# Shaping a minibinder against YtxJ

The site considered here on YtxJ, a bacillithiol system protein from Robiginitalea, mixes methionine and isoleucine side chains with serines, glycines and arginines. A binder has to cover the greasy groups while satisfying the polar ones beside them. An 86-residue helical minibinder is mutated for this site, with each design built on and compared with the best so far, called the template. All structures and binding effects come from a prediction model and are presumably reasonable estimates, but none is measured.

Target sequence: MKLGSLFKSGRGDKPVFPWKPLNQEEQLEQLLQDSADRPQVVFKHSTRCGISSMMLRRFENIWINEEGADFYYLDLISFRGLSAMIADKSGVRHESPQVLIFENGQVKAVASHSAIGELSL

Starting binder: GEEEELSQEELEEEAREQVEKHREFVESLKERGLRTEIKKEFAREAKAQAKNLKAAYRKLPDSENKKRFLRSLSKIINEAEKLISQ

Predicted complex (target, then binder):
Amino acid sequence: MKLGSLFKSGRGDKPVFPWKPLNQEEQLEQLLQDSADRPQVVFKHSTRCGISSMMLRRFENIWINEEGADFYYLDLISFRGLSAMIADKSGVRHESPQVLIFENGQVKAVASHSAIGELSL
Amino acid sequence: GEEEELSQEELEEEAREQVEKHREFVESLKERGLRTEIKKEFAREAKAQAKNLKAAYRKLPDSENKKRFLRSLSKIINEAEKLISQ
Repeated sequence: MKLGSLFKSGRGDKPVFPWKPLNQEEQLEQLLQDSADRPQVVFKHSTRCGISSMMLRRFENIWINEEGADFYYLDLISFRGLSAMIADKSGVRHESPQVLIFENGQVKAVASHSAIGELSL
Repeated sequence: GEEEELSQEELEEEAREQVEKHREFVESLKERGLRTEIKKEFAREAKAQAKNLKAAYRKLPDSENKKRFLRSLSKIINEAEKLISQ
């Protein structure tokens, strides 16, 4: 059975959003360091969840012109260990979908579920 | 990602996660601070997705977990409908 493919968003071509895939431990350390100079935004995305896909699309539309931050997406299906590390290092309970904004090595803002639509720098 | 094939156990774990995420999302719509029209818009989307999940999960082999998923999705649909209506 291929239930996973039933949950892919109704895909067409999407606007090119400047996502950096977050898939390695050292990237997490680097983004925390970089957050001293520029906000680092991490979008935790479940690629097989329609709710997560809906919120990702809304986030992309709202933030497409933001040039003052770096944007990472974390594929929660593929990289559960990184999600656990983020929760451990940030003290923020894992939720999905969830966005964290890091500044100066610390969590400045968190939004989960529908609150992602109201998030700003 | 595409998967070539998932076992029933894997499909049920995925279904459990999907049901939980939809339940949490609908609960989040009850938070103070969302404008009514935005809340209703999100509730309509969540209802539509929960209905699609019900249709998909009806195709799972029969199990106690399948019954639980379908019941939970019915509750989610009902809660979303309450938000849409008032």

## The connecting loop and the first helix

R32S is predicted to be beneficial for binding. The starting binder has no reliable placement on the target, whereas this design docks with Ser32, in the loop between its first two helices, grazing target Ser114. So light a contact explains little, and removing a long, charged side chain may matter more. This design becomes the template.

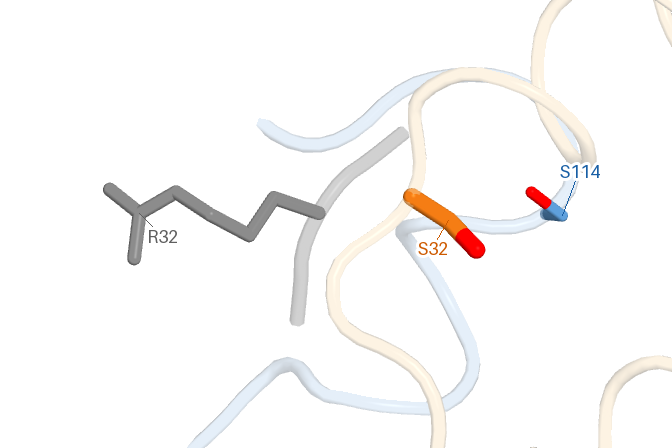
R32S beside target Ser114, with the old binder overlaid on the new pose, the old side chain gray, the new one orange and target residues blue. Here and below, any dashes link polar atoms that lie close in one sampled model; the text goes by what most predictions agree on, which may be fewer bonds.

Per the model, K21F with E24S probably lowers affinity. In the template's first helix, Lys21 rests against target Cys49 and Glu24 against target His113, but the variant has no dependable pose. Either the rigid ring at 21 or the shorter reach at 24 could be responsible, and neither is kept.

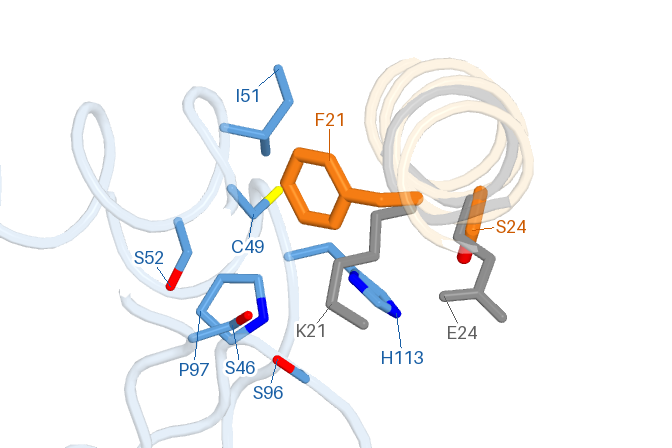
K21F and E24S overlaid on the template pose, near target Cys49, Ser96 and His113.

The next mutation is E14I, and the predicted hold on the target is much looser. Binder Glu14, on the first helix, forms a salt bridge with target Arg48, which isoleucine cannot do. The model no longer settles on a pose, suggesting that this template depends on the charge pair. Glu14 stays.

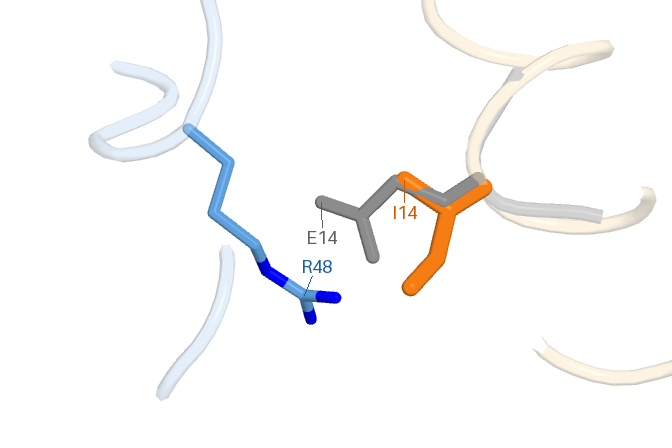
E14I overlaid on the template pose, beside target Arg48.

With E14W and Q18M, the binder is expected to bind much worse. The pair removes both the Glu14 salt bridge and a hydrogen bond from binder Gln18 to the backbone of target Arg48. Neither hydrophobic replacement can accept a charge pair or reproduce the amide's bonding, which may be why docking becomes uncertain. Both are discarded.

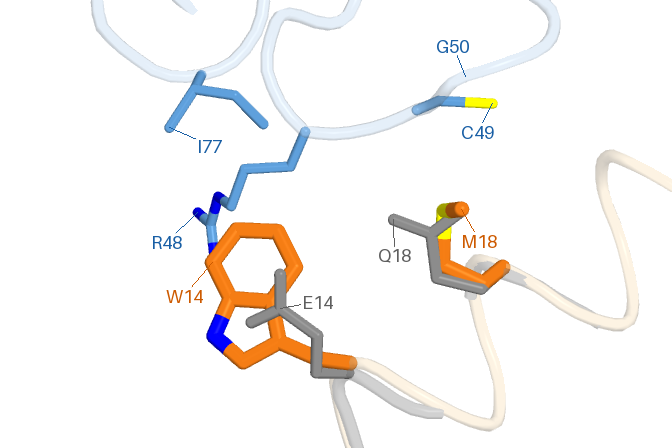
E14W and Q18M overlaid on the template pose, near target Arg48, Cys49 and Gly50.

H22Q with S32R is strongly detrimental in the prediction. Binder His22, on the first helix, lies against target Ile51, and the variant trades that ring for a flexible amide while restoring the original loop arginine. No clear pose remains. The reversion alone could account for this, so the role of His22 is unresolved and the template stands.

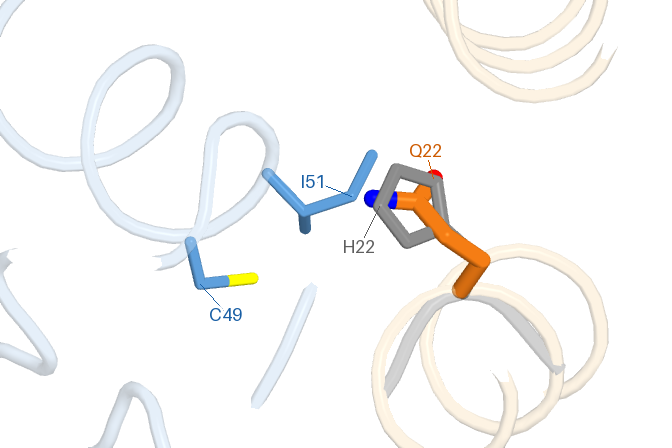
H22Q overlaid on the template pose, near target Cys49 and Ile51.

## The two helices around target Gly50 and Met54

According to the model, E24Y with E45M probably weakens binding. Binder Glu24 contacts target His113, and Glu45, on the second helix, contacts target Met54. Although methionine might seem a natural partner for methionine, the variant cannot be placed with confidence. Both glutamates are retained, with their separate contributions unknown.

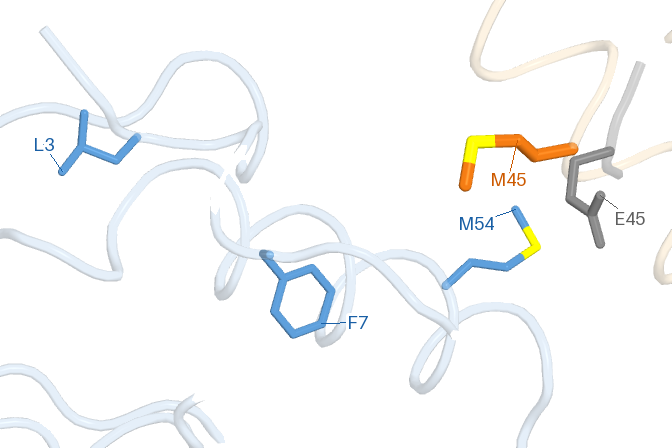
E45M with target Leu3, Phe7 and Met54.

The mutation Q49H loosens the computed hold. Binder Gln49, on the second helix, lies against target Gly50 and hydrogen bonds to the backbone of Gly50 and Ile51. With histidine the pose is uncertain, perhaps because a stiff, flat ring fits poorly so close to the target's main chain. It is not adopted.

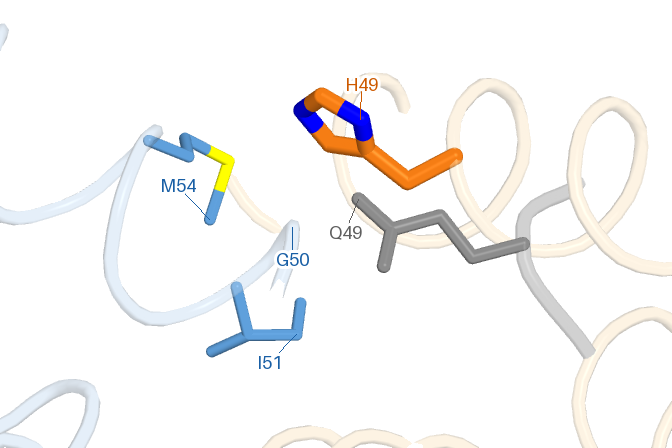
Q49H with target Gly50, Ile51 and Met54.

As for K21H with E45P, the binder is predicted to end up binding far worse. The template's Lys21 touches target Cys49 and its Glu45 touches target Met54, while the variant has no settled placement. Proline lacks the backbone NH that a helix needs and is the likelier cause, though this design does not isolate it. Both mutations are dropped.

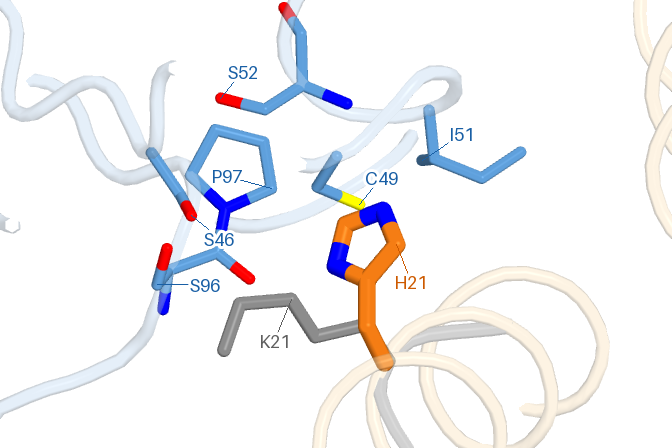
K21H overlaid on the template pose, near target Ser46, Cys49 and Ser96.

## Target Ser114 and the hydrophobic patch

For predicted binding, L34Y with I38V is highly beneficial. In the binder loop, Leu34 only leans on target Ser114 and Glu118. Tyr34 keeps those contacts, adds Gly117, and hydrogen bonds to the backbone of Ser114 and Gly117. On the second helix, Val38 largely withdraws from target Arg58, which Ile38 contacted.

Elsewhere, binder Gln18 gains contact with target Cys49, Lys21 a hydrogen bond to target Ser46, and Leu29 a backbone hydrogen bond to target Ser114. Tyrosine's combination of ring and hydroxyl plausibly suits this exposed backbone, although the credit belongs to the pair. Both mutations enter the template.

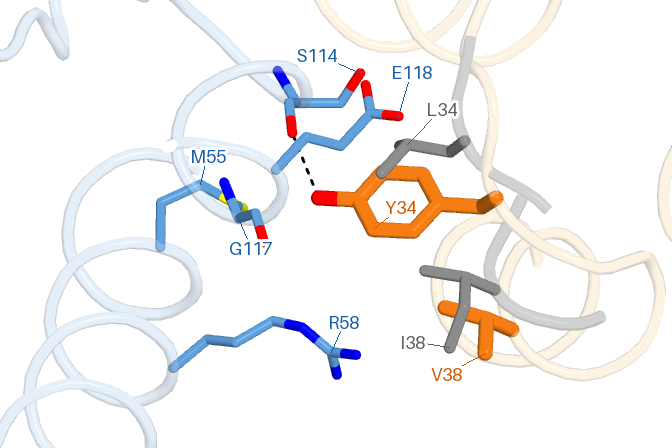
L34Y and I38V with target Arg58, Ser114, Gly117 and Glu118.

F25M with Q49M probably reduces affinity sharply in the model. Binder Phe25, on the first helix, spans target Ile51, Met54, Met55, His113 and Ser114, and a flexible methionine is unlikely to fill that space as well. Met49 also gives up the backbone hydrogen bonds of Gln49. The pose becomes unreliable, and the template is unchanged.

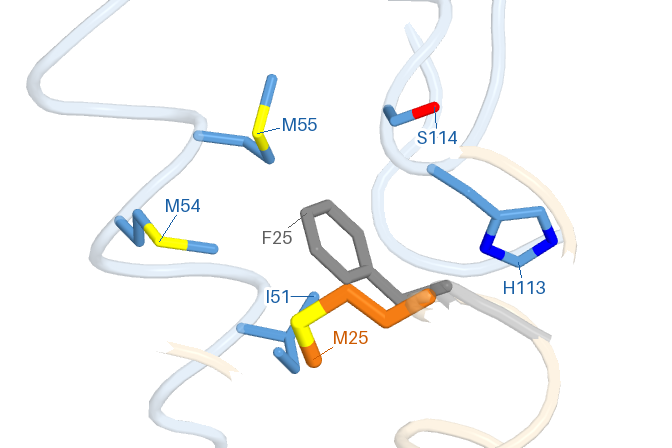
F25M overlaid on the template pose, among target Ile51, Met54, Met55, His113 and Ser114.

The mutations F42L and Q49I give a tighter predicted hold. On the second helix, Phe42 lies against target Met54, Met55 and Arg58, whereas Leu42 just brushes Met54 and Arg58. Ile49 exchanges the glutamine's hydrogen bonds for nonpolar contact with target Gly50, Ile51 and Met54. Those bonds therefore appear dispensable when a compact hydrophobic side chain fits, though the smaller residue at 42 may also help. Both are carried forward.

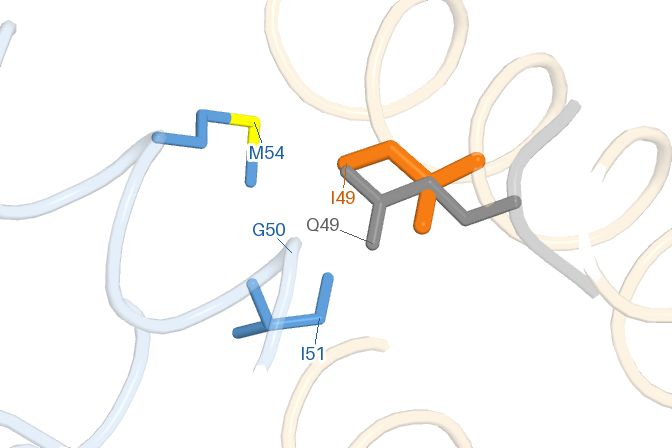
Q49I with target Gly50, Ile51 and Met54.

## Polar side chains and the center of the site

With K21H and E41D, the binder is expected to bind about as well as before. His21 loses the lysine's hydrogen bond to target Ser46 but keeps Cys49 and reaches Ser96. Position 41, on the second helix, only skims target Arg58 with either acid, while binder Leu42 now settles against that arginine and Glu45 forms a salt bridge with it. The gains and losses may cancel, and the template stays. Tolerance of His21 here adds to the suspicion of proline in the earlier pair.

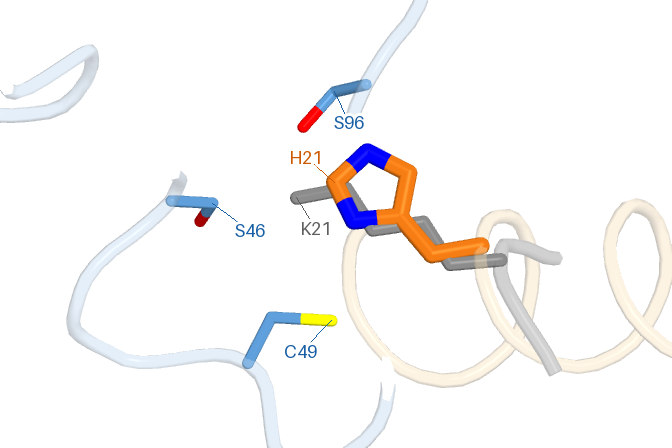
K21H with target Ser46, Cys49 and Ser96.

E14M with S28D is predicted to be strongly detrimental. Met14 gives up the salt bridge and hardly reaches target Arg48. Binder Ser28, on the first helix, hydrogen bonds with both the side chain and backbone of target Ser114, but Asp28 only grazes His113 and Ser114.

The binder also loses the bonds from Lys21 to target Ser46 and from Leu29 to target Ser114, along with the Glu24 contact on target His113. A new salt bridge from binder Glu41 to target Arg58 does not compensate. A charged group that cannot donate a hydrogen bond may disrupt the Ser114 network, but the two mutations are not separated, and neither is kept.

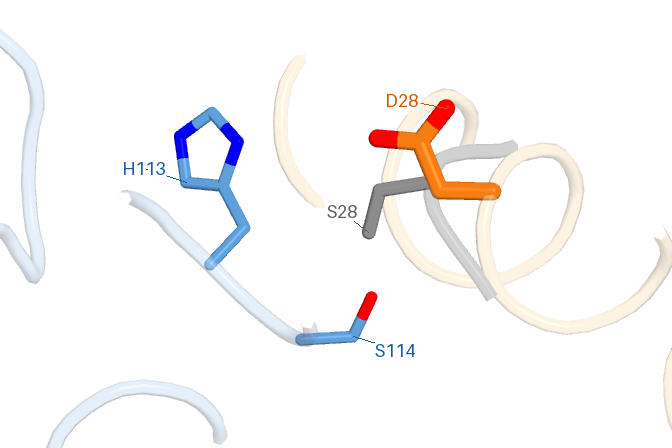
S28D with target His113 and Ser114.

Per the model, F25L with I49Q probably causes a large drop in affinity. Leucine offers less surface than Phe25 to the patch around target Ile51, Met54 and Met55, and glutamine undoes the nonpolar contact at binder position 49. No convincing pose emerges, and the pair is set aside. Since earlier templates dock with Gln49, loss of the aromatic ring is the stronger suspect.

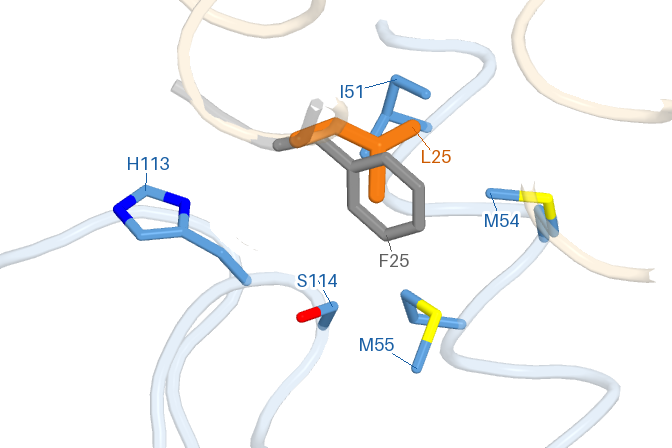
F25L overlaid on the template pose, among target Ile51, Met54, Met55, His113 and Ser114.

The single mutation E45V makes the computed hold much looser. Both side chains touch target Met54, so the contacts do not explain the result. Valine, like the methionine and proline tried here, removes a negative charge near target Arg58, which is one possible cause. Glu45 remains.

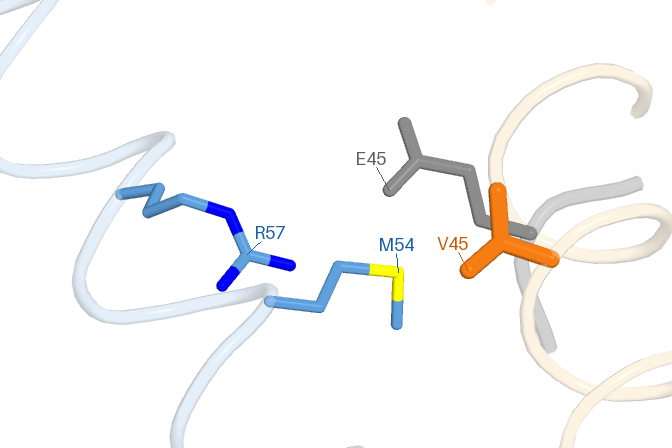
E45V with target Met54 and Arg57.

## The target's Arg48 loop and N terminus

As for E14I with K21E, the binder is predicted to end up binding better. Ile14 replaces the salt bridge to target Arg48 with packing against it. Glu21 trades the lysine's hydrogen bond to target Ser46 for one to Ser96, and nestles against Cys49, Ile51, Ser96 and Pro97. Binder Leu42 also closes on target Arg58. Both mutations join the template.

E14I alone was strongly unfavorable in an earlier template, so its effect appears to depend on context. The broader contacts of Glu21, or the mutations adopted in between, may make the salt bridge expendable.

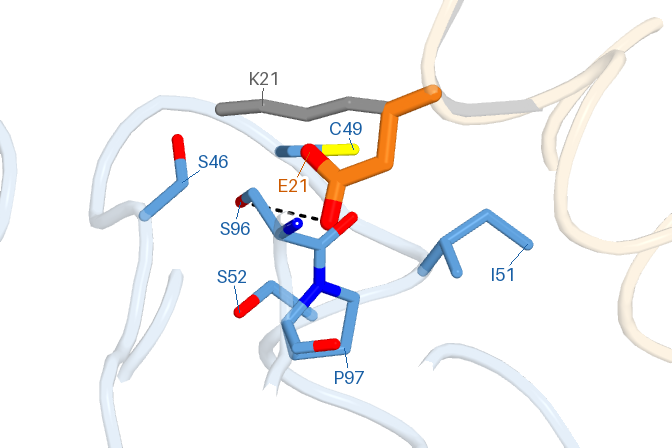
K21E near target Ser46, Cys49, Ile51, Ser96 and Pro97, with the old binder overlaid on the new pose.

E3D is neutral for predicted binding. Glu3, in the binder's N-terminal tail, touches target Lys2 and forms a salt bridge with it, whereas the shorter Asp3 makes no lasting contact. An exposed charge pair between flexible chain ends probably contributes little. The template keeps Glu3.

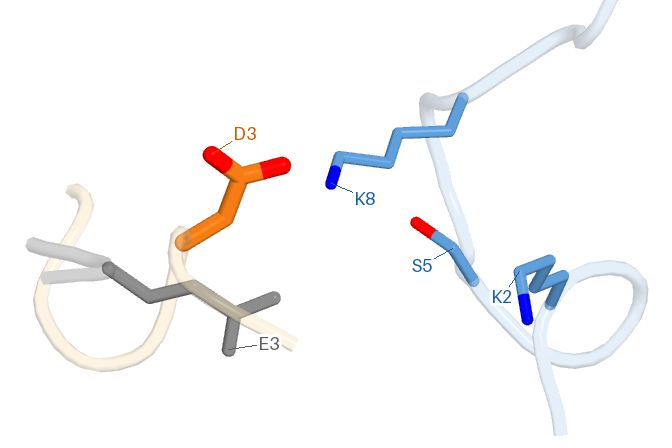
E3D with target Lys2, Ser5 and Lys8.

## The whole interface

The best design carries E14I, K21E, R32S, L34Y, I38V, F42L and Q49I. It has a confidently modelled interface and is predicted to bind far better than the starting binder.

Final binder: GEEEELSQEELEEIAREQVEEHREFVESLKESGYRTEVKKELAREAKAIAKNLKAAYRKLPDSENKKRFLRSLSKIINEAEKLISQ

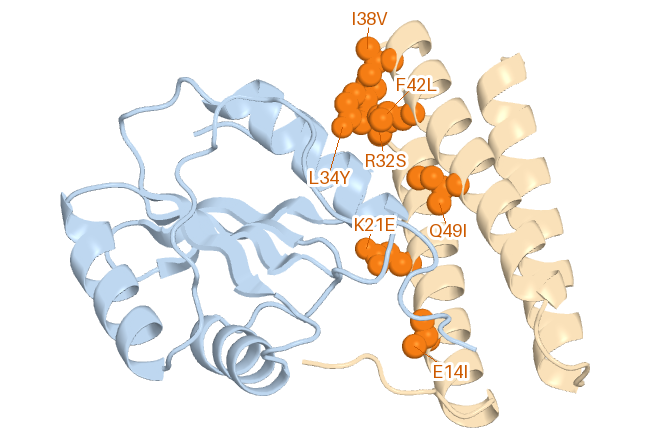
The final complex, with the target pale blue, the binder pale orange and side chains that differ from the start as orange spheres.

At the center, the predictions favor an aromatic ring at binder position 25 over target Ile51, Met54 and Met55, with a compact hydrophobe at 49 against target Gly50 and Ile51. Toward target Ser114 and Gly117, they favor hydroxyl-bearing side chains: a small serine at 28 and a tyrosine at 34. Near target Arg58, the smaller hydrophobes Val38 and Leu42 suffice, and position 45 is best left as glutamate.

On the other side, the favored binder places Glu21 against target Ser96 and keeps polar partners for target Arg48. Gln18 bonds to that residue's backbone, and Glu17 forms salt bridges with it and with target Arg80. A hydrophobe at 14 is favorable only in the design that also has Glu21.

The predictions argue against arginine at binder position 32, valine at 45 and histidine at 49. With less certainty, because these mutations come in pairs, they also disfavor replacing the ring at 25, putting aspartate at 28, or placing proline in the second helix.